# Shaping an antibody against an excisionase-family domain

Our target is a DNA binding domain-containing protein of the excisionase family, from Parafannyhessea umbonata, and our sequence may be just one domain of it. The site combines a helical surface with neighbouring loops, offering charged, polar and hydrophobic side chains.

Here is the target: MKLEMTYTVRQLHDMTGVPMTTIYDAIHKGLLKAKPLPGYERGYRIKESEVQRYFNGGDAVGSERP

And here is our starting binder, an antibody Fv: VH: DVQLKQSGSSLVQPSQSLSVTCTVSGFSLTDYTIHWVRQSPGKGLEWLGVIYMLGNTKYNAAFISRLSITKDNSKSQVFFKMNSLQARDTAIYYCARFATYDDLKSSKGYWGQGTSVTVSS VL: DIQVTQTPSSLSASLGGKVTITCKTSQDVYKYLAWYQHKPGKGPRLLIHYASTLQPGIPSRFSGSGSGRDYSFSISNLEPEDIATYYCLQDYDGGTFGGGTKLEIK

Modelled complex:
């Protein structure tokens, strides 16, 4: 088993410059897979593989782009 | 021992360009954003722009046509360039790492020493 | 860009008194709003970030509150060292400083 880095919405904003509202919208529409954190109003964790898939247009397996 | 060290002050003639280099230590530019701010007698503190961890930028709309922020992560340097300076651009220019908050965690903010820029009238 | 309206632009108060400064944003900044103190000849000094989190070493007579588009900053038990200009900063998207509030103590 390999431990994978996870990111918060704020970290994704600080990495990419994409507005936080855009990232939340993508999560809520199911376009960006995220694990909600219990007890946090807008707390999500996004795995590094999902970040790469979404922001870089996919991975080597199962690209989501047409 | 986080530090942001800025290149030195300058006297600039009207219509010339300003270049300021911000050299950081104690942290990696791949892990933090760097903002640019100026302080002028007439307008106080003004936010100019930011470079994000992966190199994308956002600029204050009033400056976007004449402002460029870039960086070299391996040299720990951020480069600020502003074109077409006029007397109203006389100010102290700062690079800064802002304090952040994320899911009950805070990071500390740090500011460069400032670069004094005088535009001759 | 997110607009920030800071009021008042200047303020005069007595030693030992209390002052309150407000910032209104053009959209919700989700508490990503900070308060800075600026004195001539010095760089900006962070007092409060995330609307209400007091920085280490800042006296508890400084306080901040707010959410959404409406944020407040207060100084109680005013001391002579509080003579300064105060600014809010949103950093939810890019950055925007308020216009500043010059505080004098009479």
């Amino acid at each position: 088993m390999k431990l994978e880095m996870t990111y918060t919405v704020r970290q994704l904003h600080d990495m990419t410059g994409v507005p936080m509202t855009t990232i939340y919208d993508a999560i809520h529409k199911g376009l960006l897979k995220a694990k909600p954190l219990p007890g946090y109003e807008r707390g999500y964790r996004i795995k590094e593989s999902e970040v790469q898939r979404y922001f870089n247009g996919g991975d080597a397996v199962g690209s989501e782009r047409p | 021992d986080v530090q942001l060290k800025q290149s030195g002050s300058s006297l600039v003639q009207p219509s010339q360009s300003l270049s300021v280099t911000c050299t950081v230590s104690g942290f990696s530019l791949t892990d933090y954003t760097i903002h640019w701010v100026r302080q002028s007698p007439g307008k106080g503190l003004e936010w100019l722009g930011v470079i994000y961890m992966l190199g994308n930028t956002k600029y204050n709309a009033a400056f976007i046509s004449r402002l460029s922020i870039t960086k070299d992560n391996s040299k720990s340097q951020v480069f600020f360039k502003m074109n077409s300076l006029q007397a109203r651009d006389t100010a102290i220019y700062y690079c800064a790492r802002f304090a952040t908050y994320d899911d009950l965690k805070s990071s500390k903010g740090y500011w460069g020493q400032g670069t004094s820029v005088t535009v001759s009238s | 860009d997110i607009q920030v309206t800071q009021t008042p632009s200047s303020l005069s108060a007595s030693l030992g008194g209390k002052v309150t400064i407000t910032c209104k944003t053009s959209q919700d900044v989700y508490k990503y709003l900070a308060w800075y103190q600026h004195k001539p000849g010095k760089g900006p000094r962070l007092l409060i970030h995330y609307a209400s989190t007091l920085q280490p070493g800042i006296p508890s007579r400084f306080s901040g509150s707010g959410s959404g588009r409406d944020y407040s900053f207060s100084i109680s038990n005013l001391e002579p060292e509080d003579i300064a200009t105060y600014y809010c900063l949103q950093d939810y998207d890019g950055g925007t400083f308020g216009g500043g509030t010059k505080l004098e103590i009479k």

H: and L: mark the binder's heavy and light chains, and unprefixed residues belong to the target. Numbering is sequential along each chain. Every structure and outcome here is computed, and none has been measured.

At the outset, CDR-H1 and CDR-H2 cover the stretch from H13 to G17, CDR-H3 reaches T8, Y40 and R45, and the light chain meets R10 and M20. We compare each step with the working design, the best one so far.

## 1. H:T33N/H:M53F

We begin with H:T33N/H:M53F. H:T33, in CDR-H1, rests against D14. H:M53, in CDR-H2, touches D14 and M15 and shares a backbone hydrogen bond with D14.

The predicted change in binding is a large decrease, so we keep the starting design. The variant has no reliable pose from which to read contacts. A rigid ring may fit poorly where methionine could bend, but either edit could be responsible.

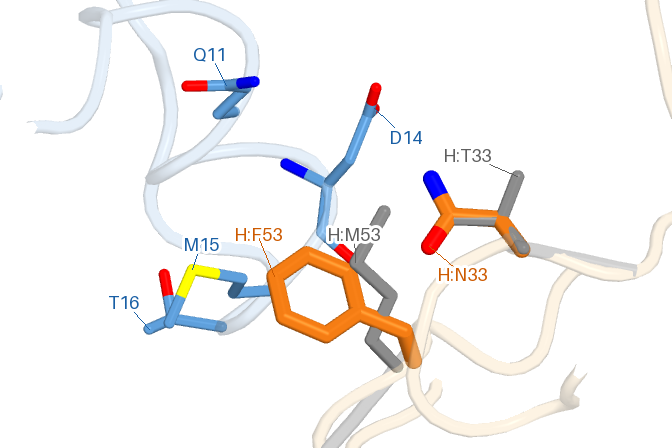
H:T33N/H:M53F is laid onto the earlier pose near D14 and M15, with old side chains gray, new ones orange and target residues blue. These views use one predicted model apiece and draw its polar contacts as dashes; the text goes by what most predictions agree on, which may be fewer bonds.

## 2. H:D103F

Now to CDR-H3 and H:D103F. The aspartate forms a salt bridge with R45.

This edit is predicted to make the binder more potent, and it enters the working design. The salt bridge goes, and the phenylalanine lies against L37, Y40, R42 and G43. Covering this partly hydrophobic loop is probably worth more than the charge pair.

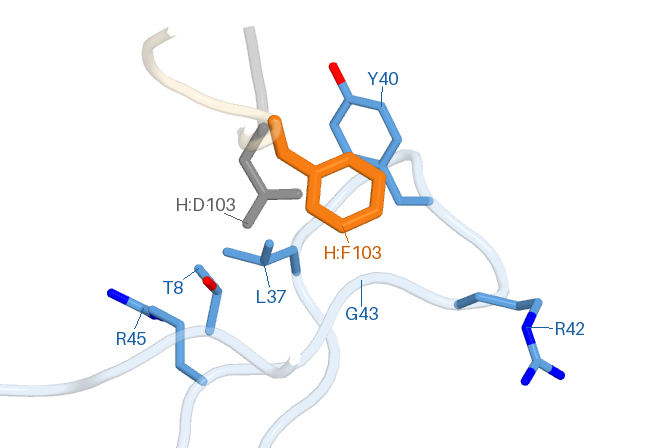
H:D103F is shown with L37, Y40, R42, G43 and R45.

## 3. H:Y52F/H:L54K

H:Y52F/H:L54K changes CDR-H2. The tyrosine spans H13, D14, T16 and G17, while the leucine contacts M15 through both packing and a backbone hydrogen bond.

Modelled engagement of the target is reduced, and we keep neither edit. Phenylalanine gives up T16, and lysine retains only the backbone bond to M15. Elsewhere, H:N56 loses packing against T16, H:D102 picks up Q11, and L:Y92 trades a hydrogen bond to T21 for packing. Thinner coverage of M15 and T16 is a plausible cause.

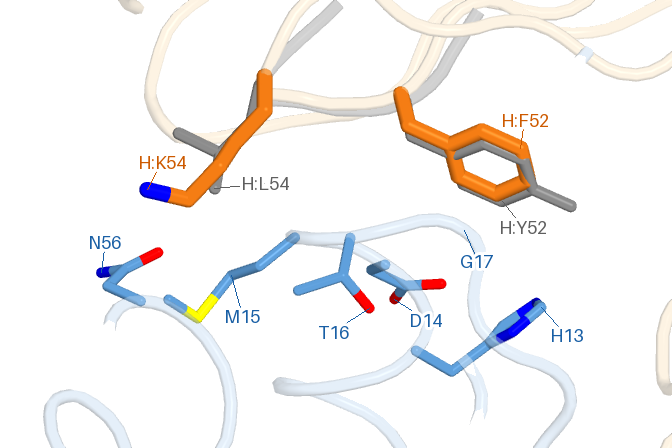
H:Y52F/H:L54K is shown beside the target stretch from H13 to G17.

## 4. L:Y32M

Over in CDR-L1, we try L:Y32M. The tyrosine lies against both R10 and M20.

This is a predicted loss for binding, and the tyrosine stays. Methionine touches M20 but not R10, while H:L104 gains contact with L37. Aromatic rings pair well with arginine, so losing that pairing may matter in this particular design.

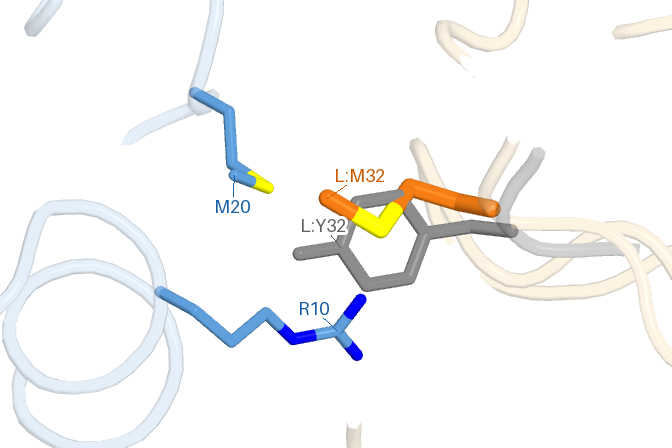
L:Y32M is shown with R10 and M20.

## 5. H:N56K/L:Y92F

H:N56K/L:Y92F involves both chains. H:N56, in CDR-H2, touches T16 and hydrogen-bonds to its backbone. L:Y92, in CDR-L3, rests on M20 and hydrogen-bonds to T21.

Computed binding increases, and both edits join the working design. Lysine only grazes T16, while phenylalanine sits against M20 and T21. Those hydrogen bonds appear dispensable, but the contacts do not explain the gain or tell us which edit supplies it.

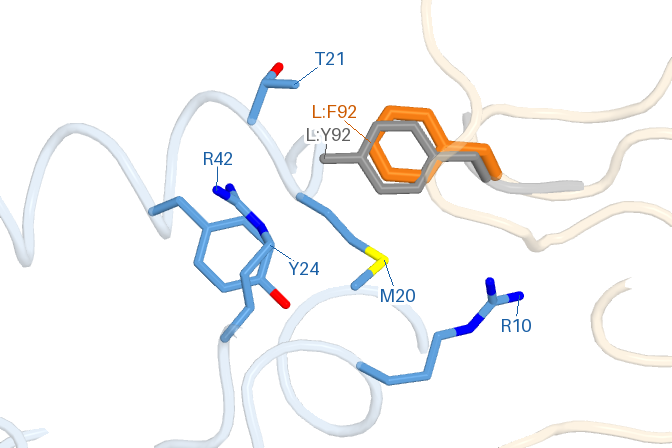
L:Y92F is shown near M20 and T21.

## 6. H:L54Q/H:F103W

Next comes H:L54Q/H:F103W. The leucine holds M15, and the phenylalanine covers L37, Y40, R42 and G43.

The pair leaves the binder about equally potent in the prediction, so we do not adopt it. Glutamine preserves both the packing and the backbone bond at M15. Tryptophan keeps L37 and G43 but loses Y40 and R42, suggesting that a bigger ring need not cover more of this loop.

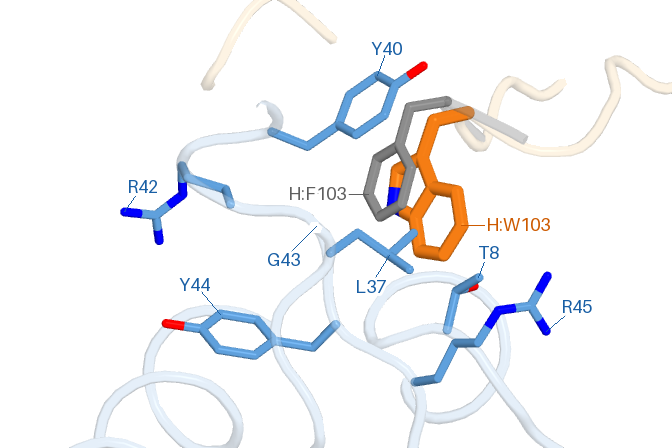
H:F103W is shown with L37, Y40, R42 and G43.

## 7. H:L54V/H:D102Q

In H:L54V/H:D102Q, we revisit the leucine at M15 and also replace the CDR-H3 aspartate that touches and hydrogen-bonds to T8.

Predicted engagement falls sharply, and we discard the pair. Valine keeps the M15 contacts and adds T16. The longer, neutral glutamine leaves T8 and bonds to Q11 instead. I suspect the loss of T8, since a short carboxylate suits a threonine hydroxyl, but we have not tested either edit alone.

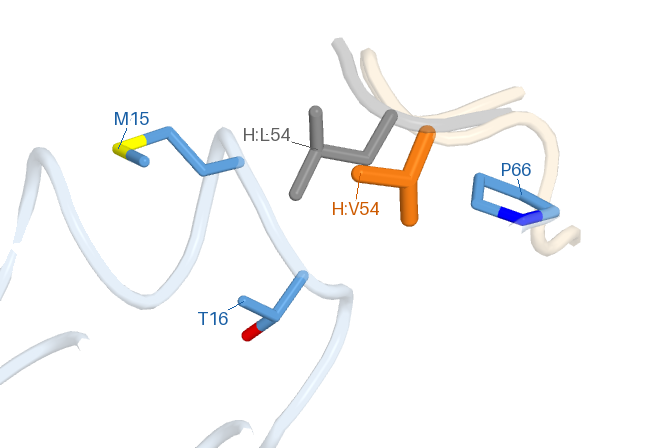
H:L54V is shown with M15 and T16.

## 8. L:Y32E

With L:Y32E, we return to the tyrosine that touches R10 and M20.

The edit is predicted to be roughly binding-neutral, and we retain tyrosine. Glutamate lies against R10 and forms a salt bridge with it, but lets go of M20. The new charge pair may offset the lost hydrophobic contact.

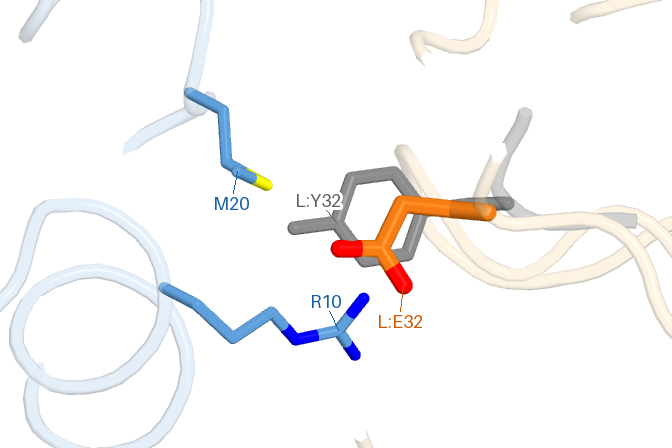
L:Y32E is shown with R10 and M20.

## 9. H:Y52H/L:Y32Q

Now consider H:Y52H/L:Y32Q. H:Y52 currently covers H13, D14 and G17, and L:Y32 still meets R10 and M20.

The computed result is a large decrease in binding, so both tyrosines stay. The pose shifts. Histidine hydrogen-bonds to the backbone of H13 and D14 and packs against H13 and G17, while glutamine only hydrogen-bonds to R10. These polar contacts may be poor compensation for the broad rings, though we cannot divide the blame.

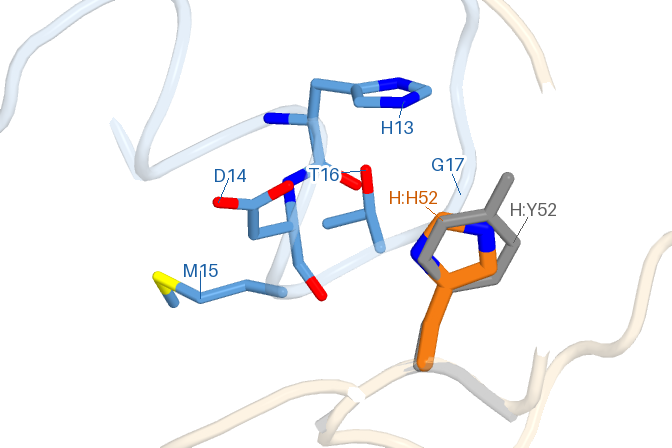
H:Y52H is shown with H13, D14 and G17.

## 10. H:L104G/L:F92S

H:L104G/L:F92S shrinks a side chain in each chain's third CDR. The leucine touches L37, and the phenylalanine touches M20 and T21.

The prediction is a more potent binder, and we carry both edits forward. Glycine merely brushes Y40, and serine makes a backbone hydrogen bond with H13. Now look at the neighbours: H:F103 gains T8, L:Y30 gains M20, and L:D28 forms a salt bridge with R42. Removing bulk may let the surrounding residues settle against the target, although neither edit can take the credit alone.

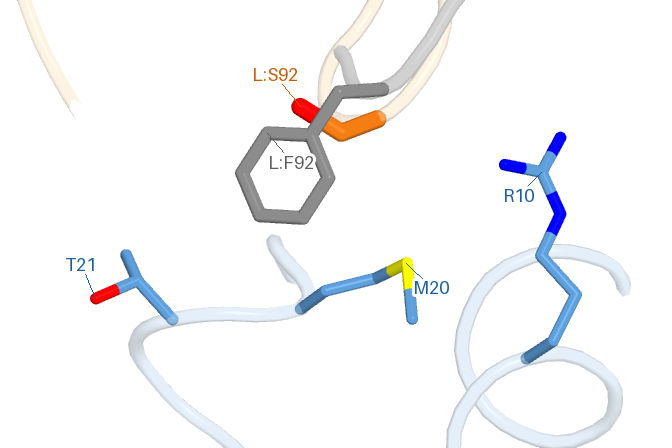
L:F92S is shown near R10, M20 and T21.

## 11. H:F103Y

H:F103Y adds a hydroxyl to a ring that now contacts T8, L37, Y40 and G43. The residue's backbone also hydrogen-bonds to Y40.

Modelled engagement is comparable, so we stay with phenylalanine. Tyrosine keeps all of this and adds a hydrogen bond to the backbone of Y44. That bond may only repay the cost of taking the hydroxyl out of water.

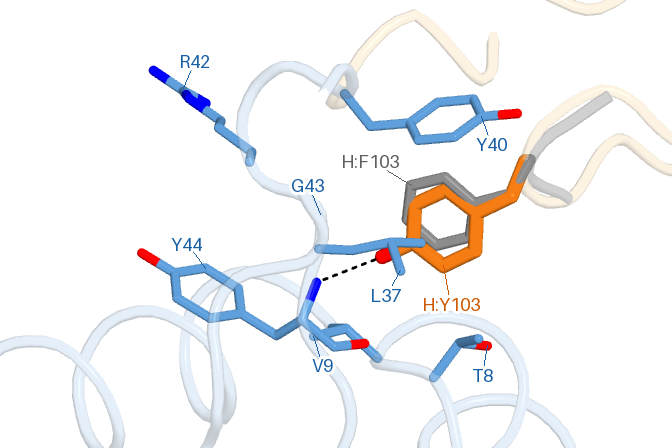
H:F103Y is shown with T8, L37, Y40, G43 and Y44.

## 12. H:T100V

Staying in CDR-H3, we try H:T100V. The threonine makes only glancing contact with R10.

This is binding-neutral in the prediction and is not kept. Valine does settle against R10, but it is much the same size as threonine and probably buries little extra surface.

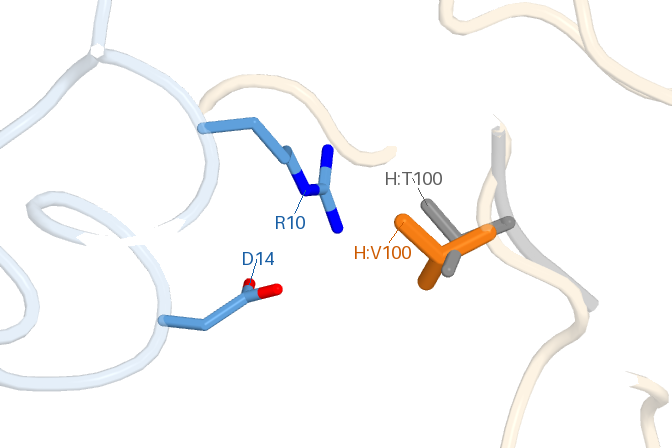
H:T100V is shown with R10 and D14.

## 13. L:D28T

L:D28T replaces the CDR-L1 aspartate that forms a salt bridge with R42.

Predicted binding shows essentially no change, and the aspartate stays. Threonine has no lasting contact with the target, and L:Y30 loses its hydrogen bond to T21. Both interactions seem to contribute little, perhaps because water competes for them.

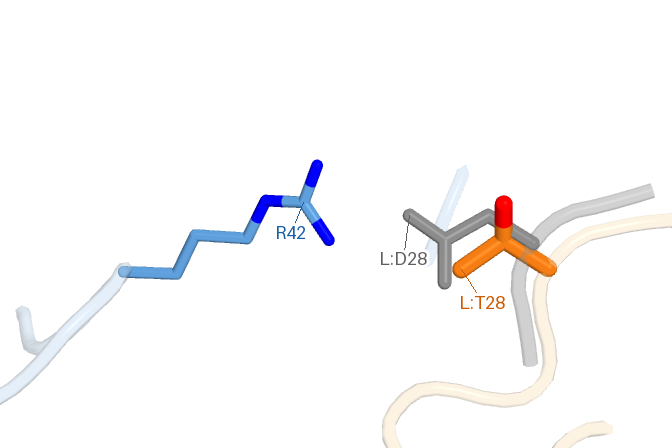
L:D28T is shown with R42.

## 14. L:Y32V/L:G94N

In L:Y32V/L:G94N, we change the tyrosine at R10 and M20 along with a CDR-L3 glycine that just brushes H13.

The binder is expected to be about as potent as before, and we keep neither edit. Valine touches only M20, and asparagine still just brushes H13. L:D91 loses its backbone bond to R10, while H:K58 gains a hydrogen bond to the backbone of G17.

Recall that methionine also gave up R10, with a predicted loss. The changed surroundings or the new bond might compensate here, so that contact is not an absolute requirement.

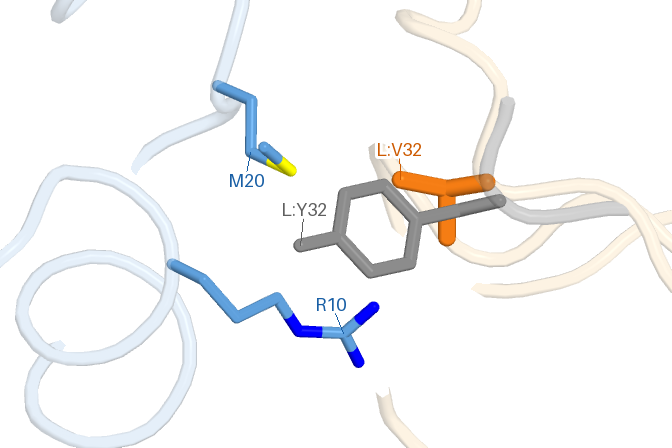
L:Y32V is shown with R10 and M20.

## 15. L:Y30F/L:D93E

L:Y30F/L:D93E makes conservative changes in CDR-L1 and CDR-L3. The tyrosine covers M20, T21, Y24 and R42 and hydrogen-bonds to T21. The aspartate rests against P19.

Computed engagement is comparable, and the working design stands. Phenylalanine keeps the packing without the hydrogen bond, and glutamate still meets P19. The ring probably matters more than its hydroxyl.

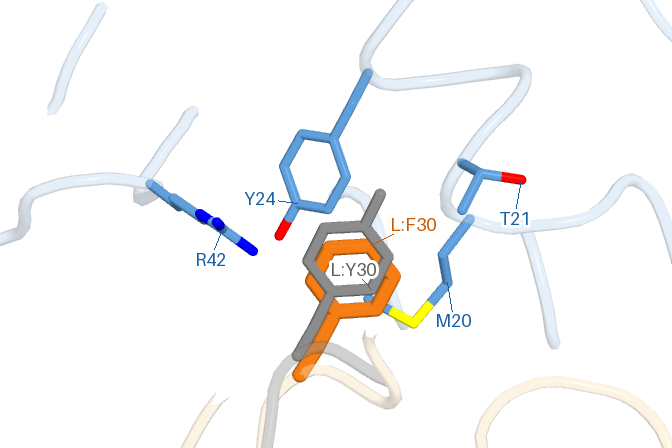
L:Y30F is shown with M20, T21, Y24 and R42.

## What this target wants from a binder

Our best design comes from step 10 and differs from the start by H:N56K/H:D103F/H:L104G/L:Y92S. It is predicted to bind far better than the starting design, with a confidently modelled interface.

Here is its sequence: VH: DVQLKQSGSSLVQPSQSLSVTCTVSGFSLTDYTIHWVRQSPGKGLEWLGVIYMLGKTKYNAAFISRLSITKDNSKSQVFFKMNSLQARDTAIYYCARFATYDFGKSSKGYWGQGTSVTVSS VL: DIQVTQTPSSLSASLGGKVTITCKTSQDVYKYLAWYQHKPGKGPRLLIHYASTLQPGIPSRFSGSGSGRDYSFSISNLEPEDIATYYCLQDSDGGTFGGGTKLEIK

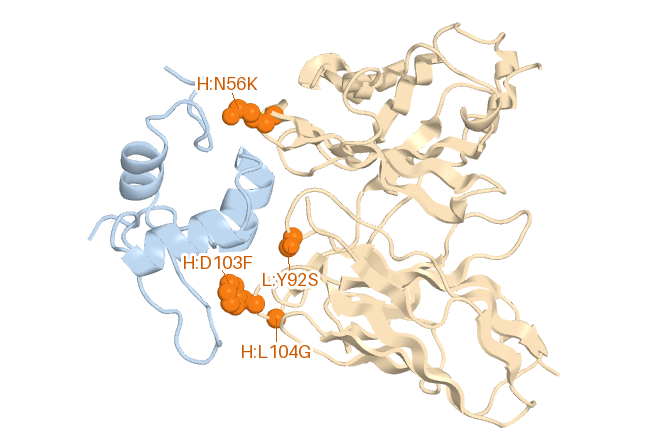
The whole final complex is shown with the target pale blue, the binder pale orange and the side chains that differ from the start as orange spheres.

The predictions favor an aromatic residue at H:103, against T8 and the loop from L37 to G43. Phenylalanine is enough, and tyrosine does as well. They also favor a ring at L:30 over M20, T21 and Y24, and small residues at H:104 and L:92, which we tested only together.

Around H13 to G17, they favor keeping H:T33, H:Y52 and H:M53, with a residue at H:54 that packs against M15 and preserves the backbone bond. H:D102 holds T8 and L:D91 pairs with R10. Beside R10, L:32 accepts tyrosine or glutamate, whereas methionine is a predicted loss.

What should we avoid? The largest predicted losses come from H:T33N/H:M53F, H:L54V/H:D102Q and H:Y52H/L:Y32Q, so treat those positions cautiously, remembering that each was a paired change. And do not count on an extra hydrogen bond or salt bridge. On this target, the predictions seem to reward a good fit more than added polar contacts.